User: The target is a DUF2383 domain-containing protein from Planctomycetota.

Target sequence: MNHQADIDTLNALLAAEYGSLVHRLAEAGAHVTWPAAGDHQIVQQMLRETQAHQAALAEAILRLRGAPRPPTYPTSVGGVHYLKLSFLMPQVIANVRNLVRLYEAARVVDKAAAQVVRRHLDDHRRHLTELERLHATLPRQAS

Starting binder: MTERERLEARLERLRERFEELEAEYVRLMKEFRKAENEKEIEDTAKQILRVLNEIINVKADILEVRNRL

In silico complex, binder last:
């Protein structure tokens, strides 16, 4: 009974994680030279952490005897062409900022599930900081 | 065979795999809901997590192929 509200909250977070744009950033980033030597690895680590979030949320839902919502088949056409990082980065930042907002608003009673939510919130806050730094360092048109 | 034809063939295989995994997820969730003994619950939950992870990976592959089309 109390678990159903937690299950619903966790499933809403899971659905939002499925919509993460970090994978598009990782794809676009594979084809460009990042300003700093470690920037590629930072983006790859964000991708791995976002994927791990999906598994951890599904596990938490199952522990509460809920049904984790599976990803839906992507019916829309994805990006048609490689996009410049300058066009993509603001969208990824807005997406991660929305994830931070959703996690901050989440109210979960189960202690183990609440710990998962706190860990993921910390991760997304760190991702947001790193994305903002990466965006600020992208090449500008002015010398 | 052209690159487009190869990508379209791969997309079709990925769609079929996605459907197979969805059916497996439904089957495993039925087992999970019926399970009463702790070992069966844990084993079925592990299988569900593996299937969900495969669905996530197949979705990522579908999106990658569509981006190249």

Expert: Every structure and binding effect here is computed, not measured.

User: Is binder leucine 49 to lysine a gain-of-affinity substitution?

Expert: No, predicted affinity falls. On the binder's second helix, Leu49 rests against target Ala58, Glu59 and Leu62. Lysine forms a salt bridge with Glu59 but leaves Ala58, and the charge pair probably cannot repay the lost nonpolar fit.

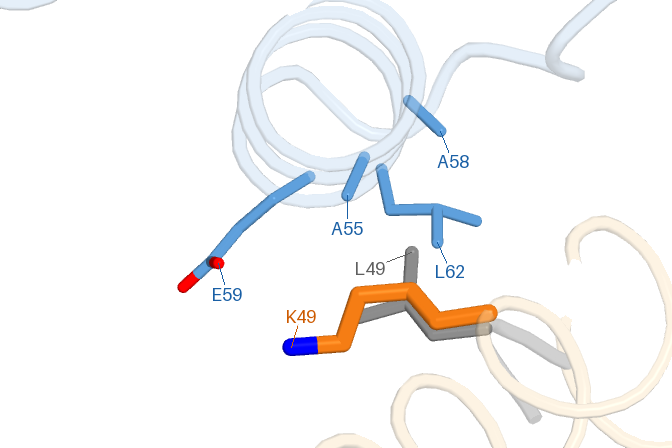
Leucine 49 to lysine near target Ala58, Glu59 and Leu62, with the old side chain gray, the new orange and target residues blue. Dashes in these pictures mark polar contacts in a single prediction; only those that persist from model to model count as bonds in the text.

User: Is the interaction likely to be reinforced by leucine 49 to phenylalanine with isoleucine 62 to glutamine?

Expert: No, it is likely to be badly undermined. The binder adopts a different pose, with Phe49 near target Leu21, Leu83 and Phe87. Gln62 finds no steady partner, whereas isoleucine lay against target Tyr73 and Pro74. Either edit could be responsible.

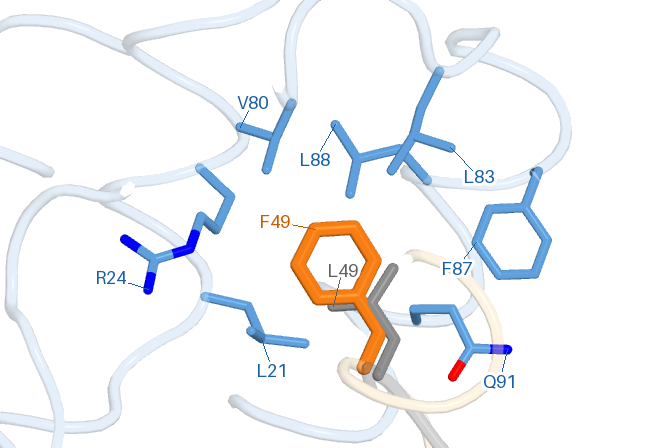
Leucine 49 to phenylalanine near target Leu21, Leu83 and Phe87, with the old binder overlaid on the new pose.

User: Summarise the binding consequence of tyrosine 25 to tryptophan.

Expert: Reduced binding is predicted. From the first helix, Tyr25 hydrogen-bonds to the backbone of target Pro68 and leans on Pro70. Tryptophan touches both prolines but loses the bond, suggesting that the hydroxyl matters.

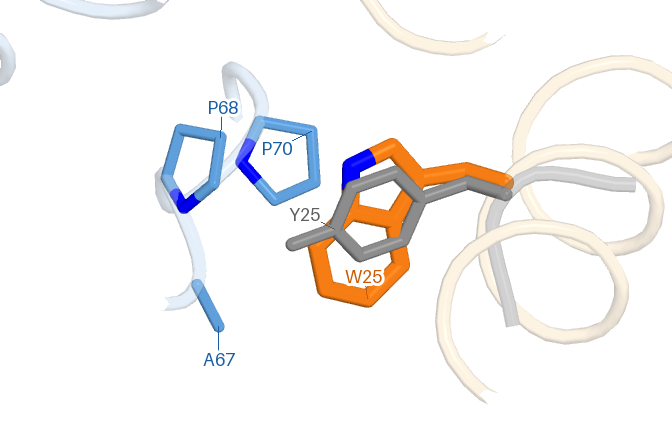
Tyrosine 25 to tryptophan beside target Pro68 and Pro70.

User: Does lysine 59 to arginine with asparagine 67 to methionine make the association less stable?

Expert: No, it is predicted to become more stable, and this variant becomes the incumbent. Arg59 keeps target Pro74, adds Pro71, and moves its hydrogen bond from the backbone of Tyr18 to that of Thr72. Met67 trades a hydrogen bond with target Glu27 for contact with His81. Broader coverage of the target's loops may help, though neither edit can be credited alone.

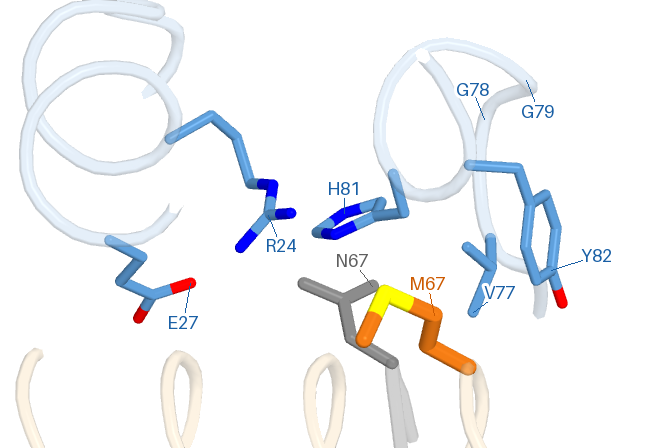
Asparagine 67 to methionine near target Glu27, Val77 and His81.

User: Does glutamate 64 to aspartate gain affinity?

Expert: No, predicted affinity is about the same, so the incumbent stays. Both acids sit near target Glu27, and shortening the side chain leaves the like charges close.

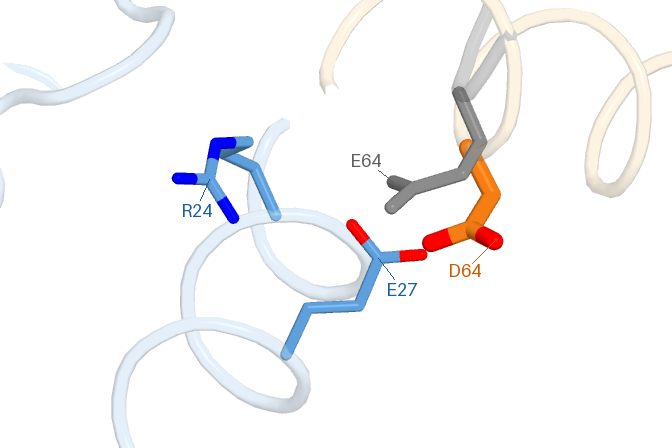
Glutamate 64 to aspartate near target Arg24 and Glu27.

User: Is tyrosine 25 to arginine likely to reinforce the interaction?

Expert: No, it is likely to be severely weakened. The complex cannot be placed with confidence, so no new contacts can be read. A flexible, charged chain plausibly replaces neither the ring against target Pro70 nor the well-positioned hydroxyl.

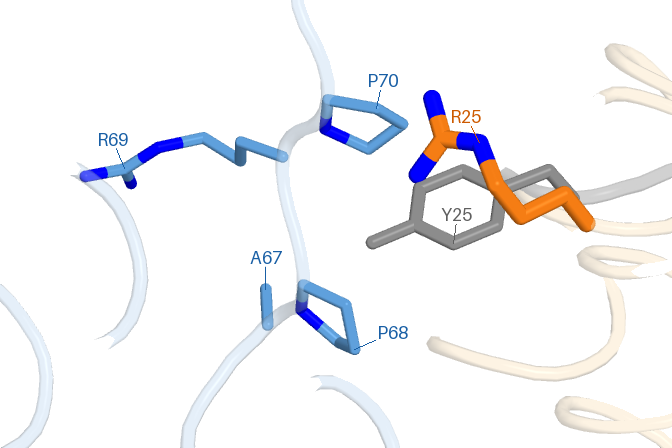
Tyrosine 25 to arginine beside target Pro68, Arg69 and Pro70.

User: Summarise the effect of phenylalanine 32 to tyrosine with arginine 59 to tyrosine.

Expert: Weaker predicted binding. Tyr32, on the first helix, stays against target Leu62 and Arg65, but exchanges a main-chain hydrogen bond to Arg65 for a bond to Leu62's backbone. Tyr59 bonds to the backbone of target Tyr18 instead of Thr72. Either exchange might be costly.

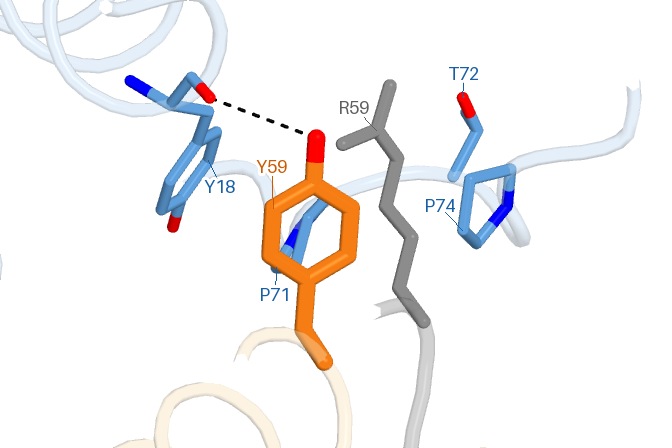
Arginine 59 to tyrosine among target Tyr18, Pro71, Thr72 and Pro74.

User: Does arginine 15 to tyrosine with arginine 66 to histidine destabilise the association?

Expert: Yes, it is modelled as less stable. Tyr15 meets target Tyr73 as arginine did. His66 touches only target Ser76, giving up Thr75, Val77 and a hydrogen bond to Pro74's backbone. Histidine may be too short, although its effect is not isolated.

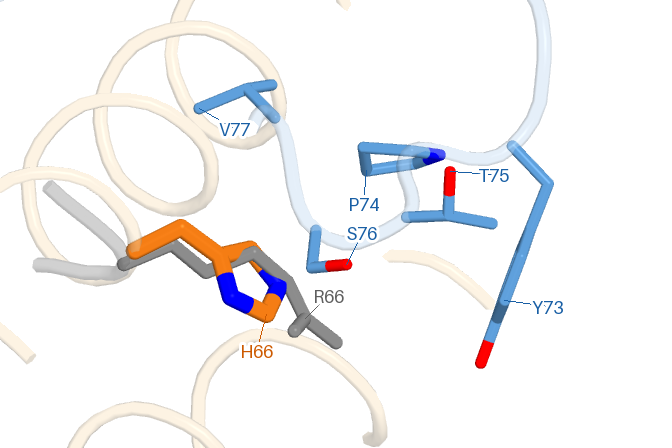
Arginine 66 to histidine along the target loop from Tyr73 to Val77.

User: Does phenylalanine 32 to tyrosine with glutamate 64 to tyrosine raise affinity?

Expert: No, predicted affinity drops sharply. Tyr32 keeps the old contacts and adds a hydrogen bond to target Leu62's backbone, while Tyr64 removes the like charge and only grazes target Glu27. These contacts do not explain the loss.

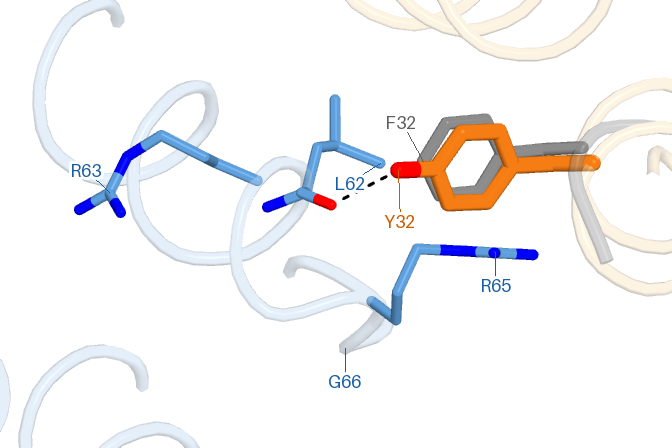
Phenylalanine 32 to tyrosine beside target Leu62 and Arg65.

User: Is the interaction likely to be reinforced by leucine 52 to methionine?

Expert: No, it is likely left as is, and leucine stays. Midway along the second helix, methionine preserves contact with target Pro68 and Pro70 and also reaches Ala58. Another flexible nonpolar chain seems to serve equally well.

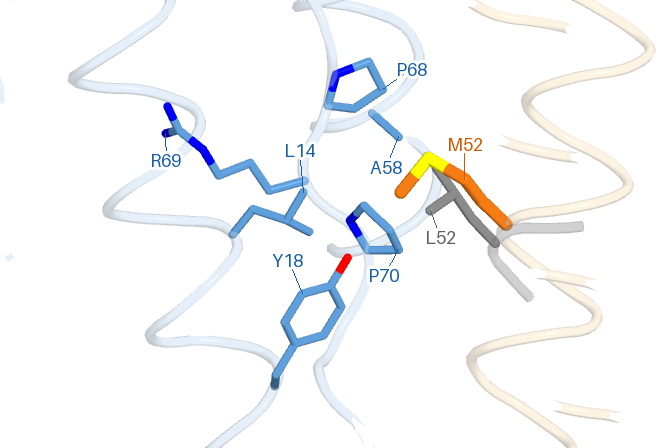
Leucine 52 to methionine near target Ala58, Pro68 and Pro70.

User: Summarise the consequence of phenylalanine 32 to tyrosine with leucine 49 to isoleucine.

Expert: Binding is expected to decline. Ile49 retains target Ala58, Glu59 and Leu62, while Tyr32 again bonds to Leu62's backbone in place of Arg65. Every variant with Tyr32 has fared worse, which casts suspicion on it, but each carries another edit.

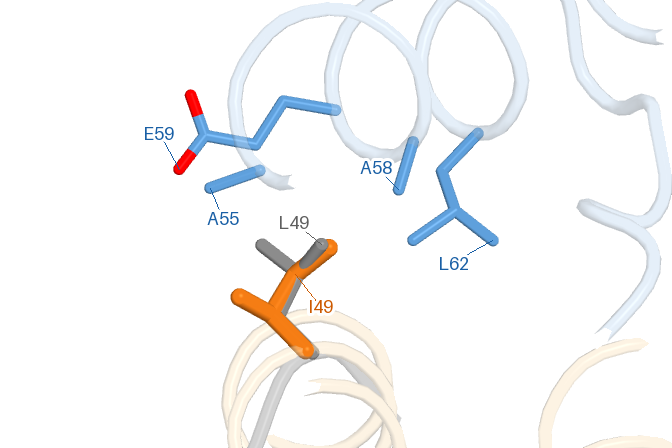
Leucine 49 to isoleucine against target Ala58, Glu59 and Leu62.

User: Does alanine 60 to threonine make the association less stable?

Expert: No, computed stability is about the same, and alanine stays. Threonine turns a glancing touch on target His23 into fuller contact, apparently too peripheral to matter.

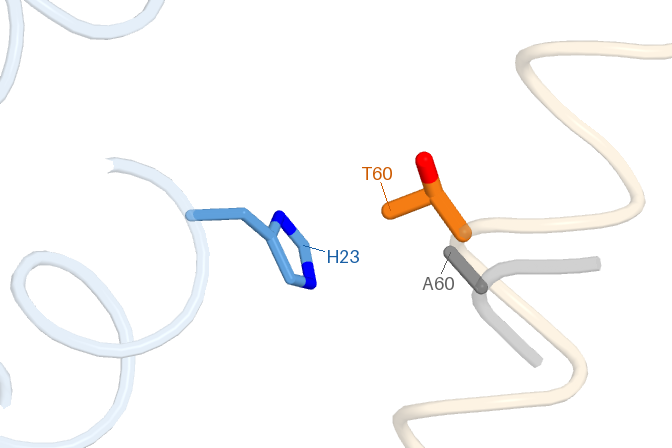
Alanine 60 to threonine beside target His23.

User: Does phenylalanine 32 to tryptophan with leucine 52 to tyrosine gain affinity?

Expert: No, a large loss is predicted. Trp32 reaches target Gly66 but loses the main-chain bond to Arg65. Tyr52 leaves target Pro68 and Pro70 and hydrogen-bonds to Tyr18, which binder Ile56 no longer touches. The bulkier rings may crowd the interface.

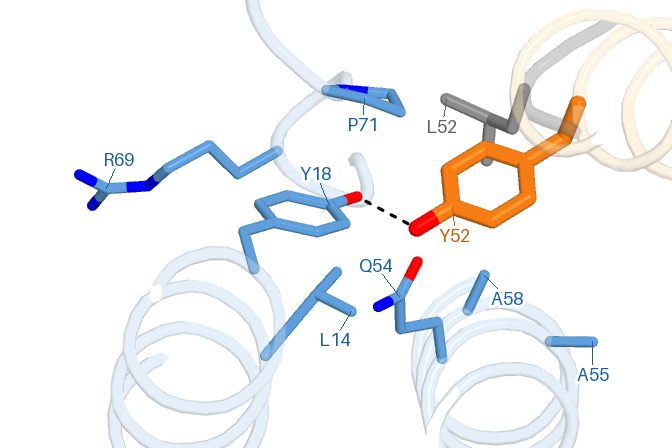
Leucine 52 to tyrosine near target Tyr18, Ala58 and Pro71.

User: Is methionine 29 to valine with arginine 59 to leucine likely to reinforce the interaction?

Expert: No, it is likely undermined. Val29, on the first helix, still touches target Ala67. Leu59 meets target Pro71 and Tyr73 but loses Pro74 and cannot hydrogen-bond to Thr72. That is a plausible cause, though valine may contribute.

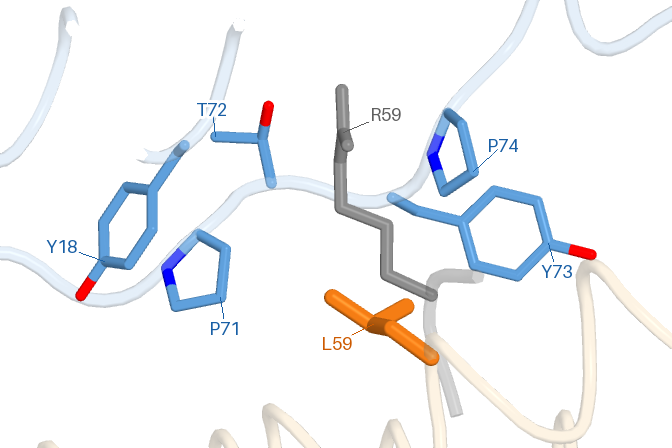
Arginine 59 to leucine beside target Pro71, Thr72, Tyr73 and Pro74.

User: Summarise the effect of phenylalanine 32 to valine with glutamate 64 to alanine.

Expert: Greatly reduced binding is predicted. Neither smaller side chain holds a steady target contact, and binder Ile41 also loses target Arg65. Uncovering target Leu62 and Arg65 probably hurts, but Ala64 may share the blame.

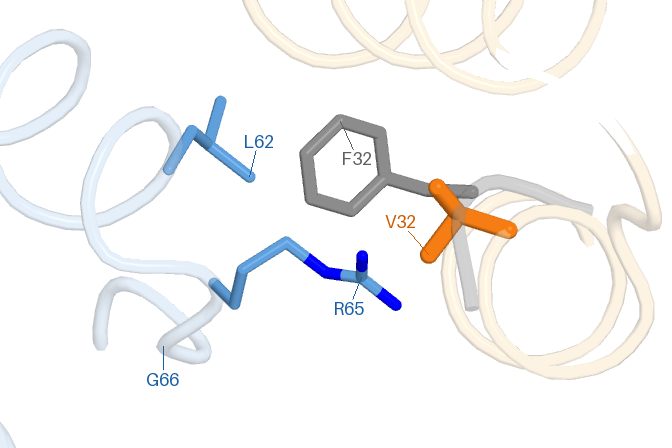
Phenylalanine 32 to valine near target Leu62, Arg65 and Gly66.

User: Does arginine 15 to tryptophan make the association less stable?

Expert: Yes, predicted stability falls. Both side chains lie against target Tyr73, so the contacts offer little explanation. Arginine's positive charge may suit that ring better than another aromatic does.

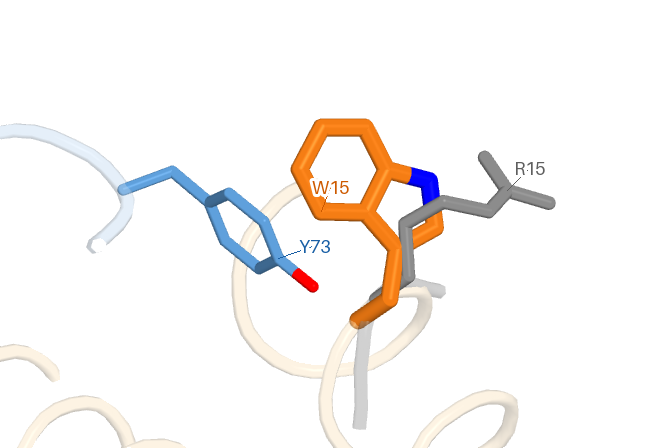
Arginine 15 to tryptophan against target Tyr73.

User: Is isoleucine 56 to glutamine a gain-of-affinity substitution?

Expert: Yes, predicted affinity improves, making this the incumbent. On the second helix, Ile56 touches target Tyr18, Gln54 and Pro71. Glutamine gives up Gln54, keeps the others and hydrogen-bonds to Tyr18's backbone. Its amide probably satisfies a polar group that isoleucine cannot.

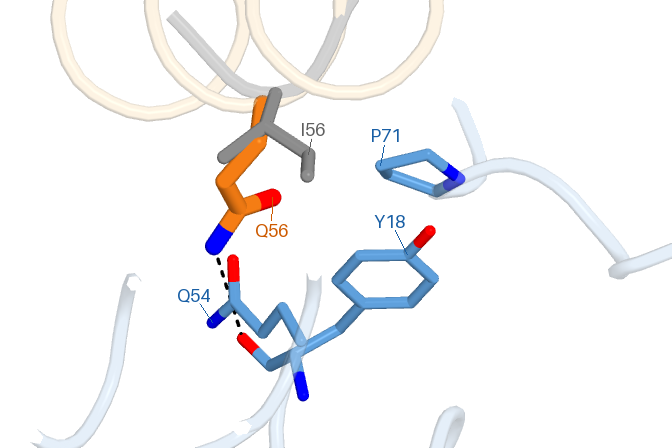
Isoleucine 56 to glutamine among target Tyr18, Gln54 and Pro71.

User: Which design is best overall?

Expert: The one carrying isoleucine 56 to glutamine, lysine 59 to arginine and asparagine 67 to methionine. It has a confidently modelled interface and is predicted to bind far better than the start.

Final binder: MTERERLEARLERLRERFEELEAEYVRLMKEFRKAENEKEIEDTAKQILRVLNEIQNVRADILEVRMRL

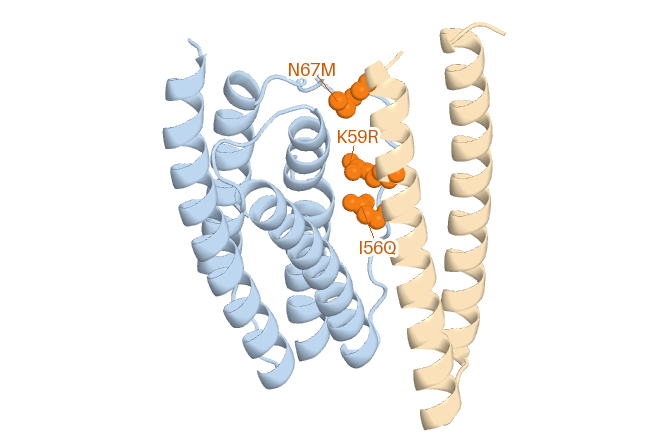
The final complex, with the target pale blue, the binder pale orange and side chains that differ from the start as orange spheres.

User: What does this target want from a binder?

Expert: The predictions favor nonpolar cover combined with hydrogen bonds to the target's backbone. Binder Phe32 and Leu49 cover target Leu62, while Tyr25 and leucine or methionine at 52 meet target Pro68 and Pro70. Binder Arg15 and Ile62 lie against target Tyr73, and Met67 against His81.

The favored polar side chains have reach: binder Gln56 and Arg59 bond to the backbone of target Tyr18, Arg59 also to Thr72, and Arg66 to the loop around Thr75.

The predictions disfavor tryptophan or arginine at binder position 25, lysine at 49 and aromatics at 15. Evidence from paired edits also cautions against replacing Phe32, Arg59 or Arg66, placing large rings at 49 or 52, or removing the acid at 64. An added contact alone is no assurance of better predicted binding.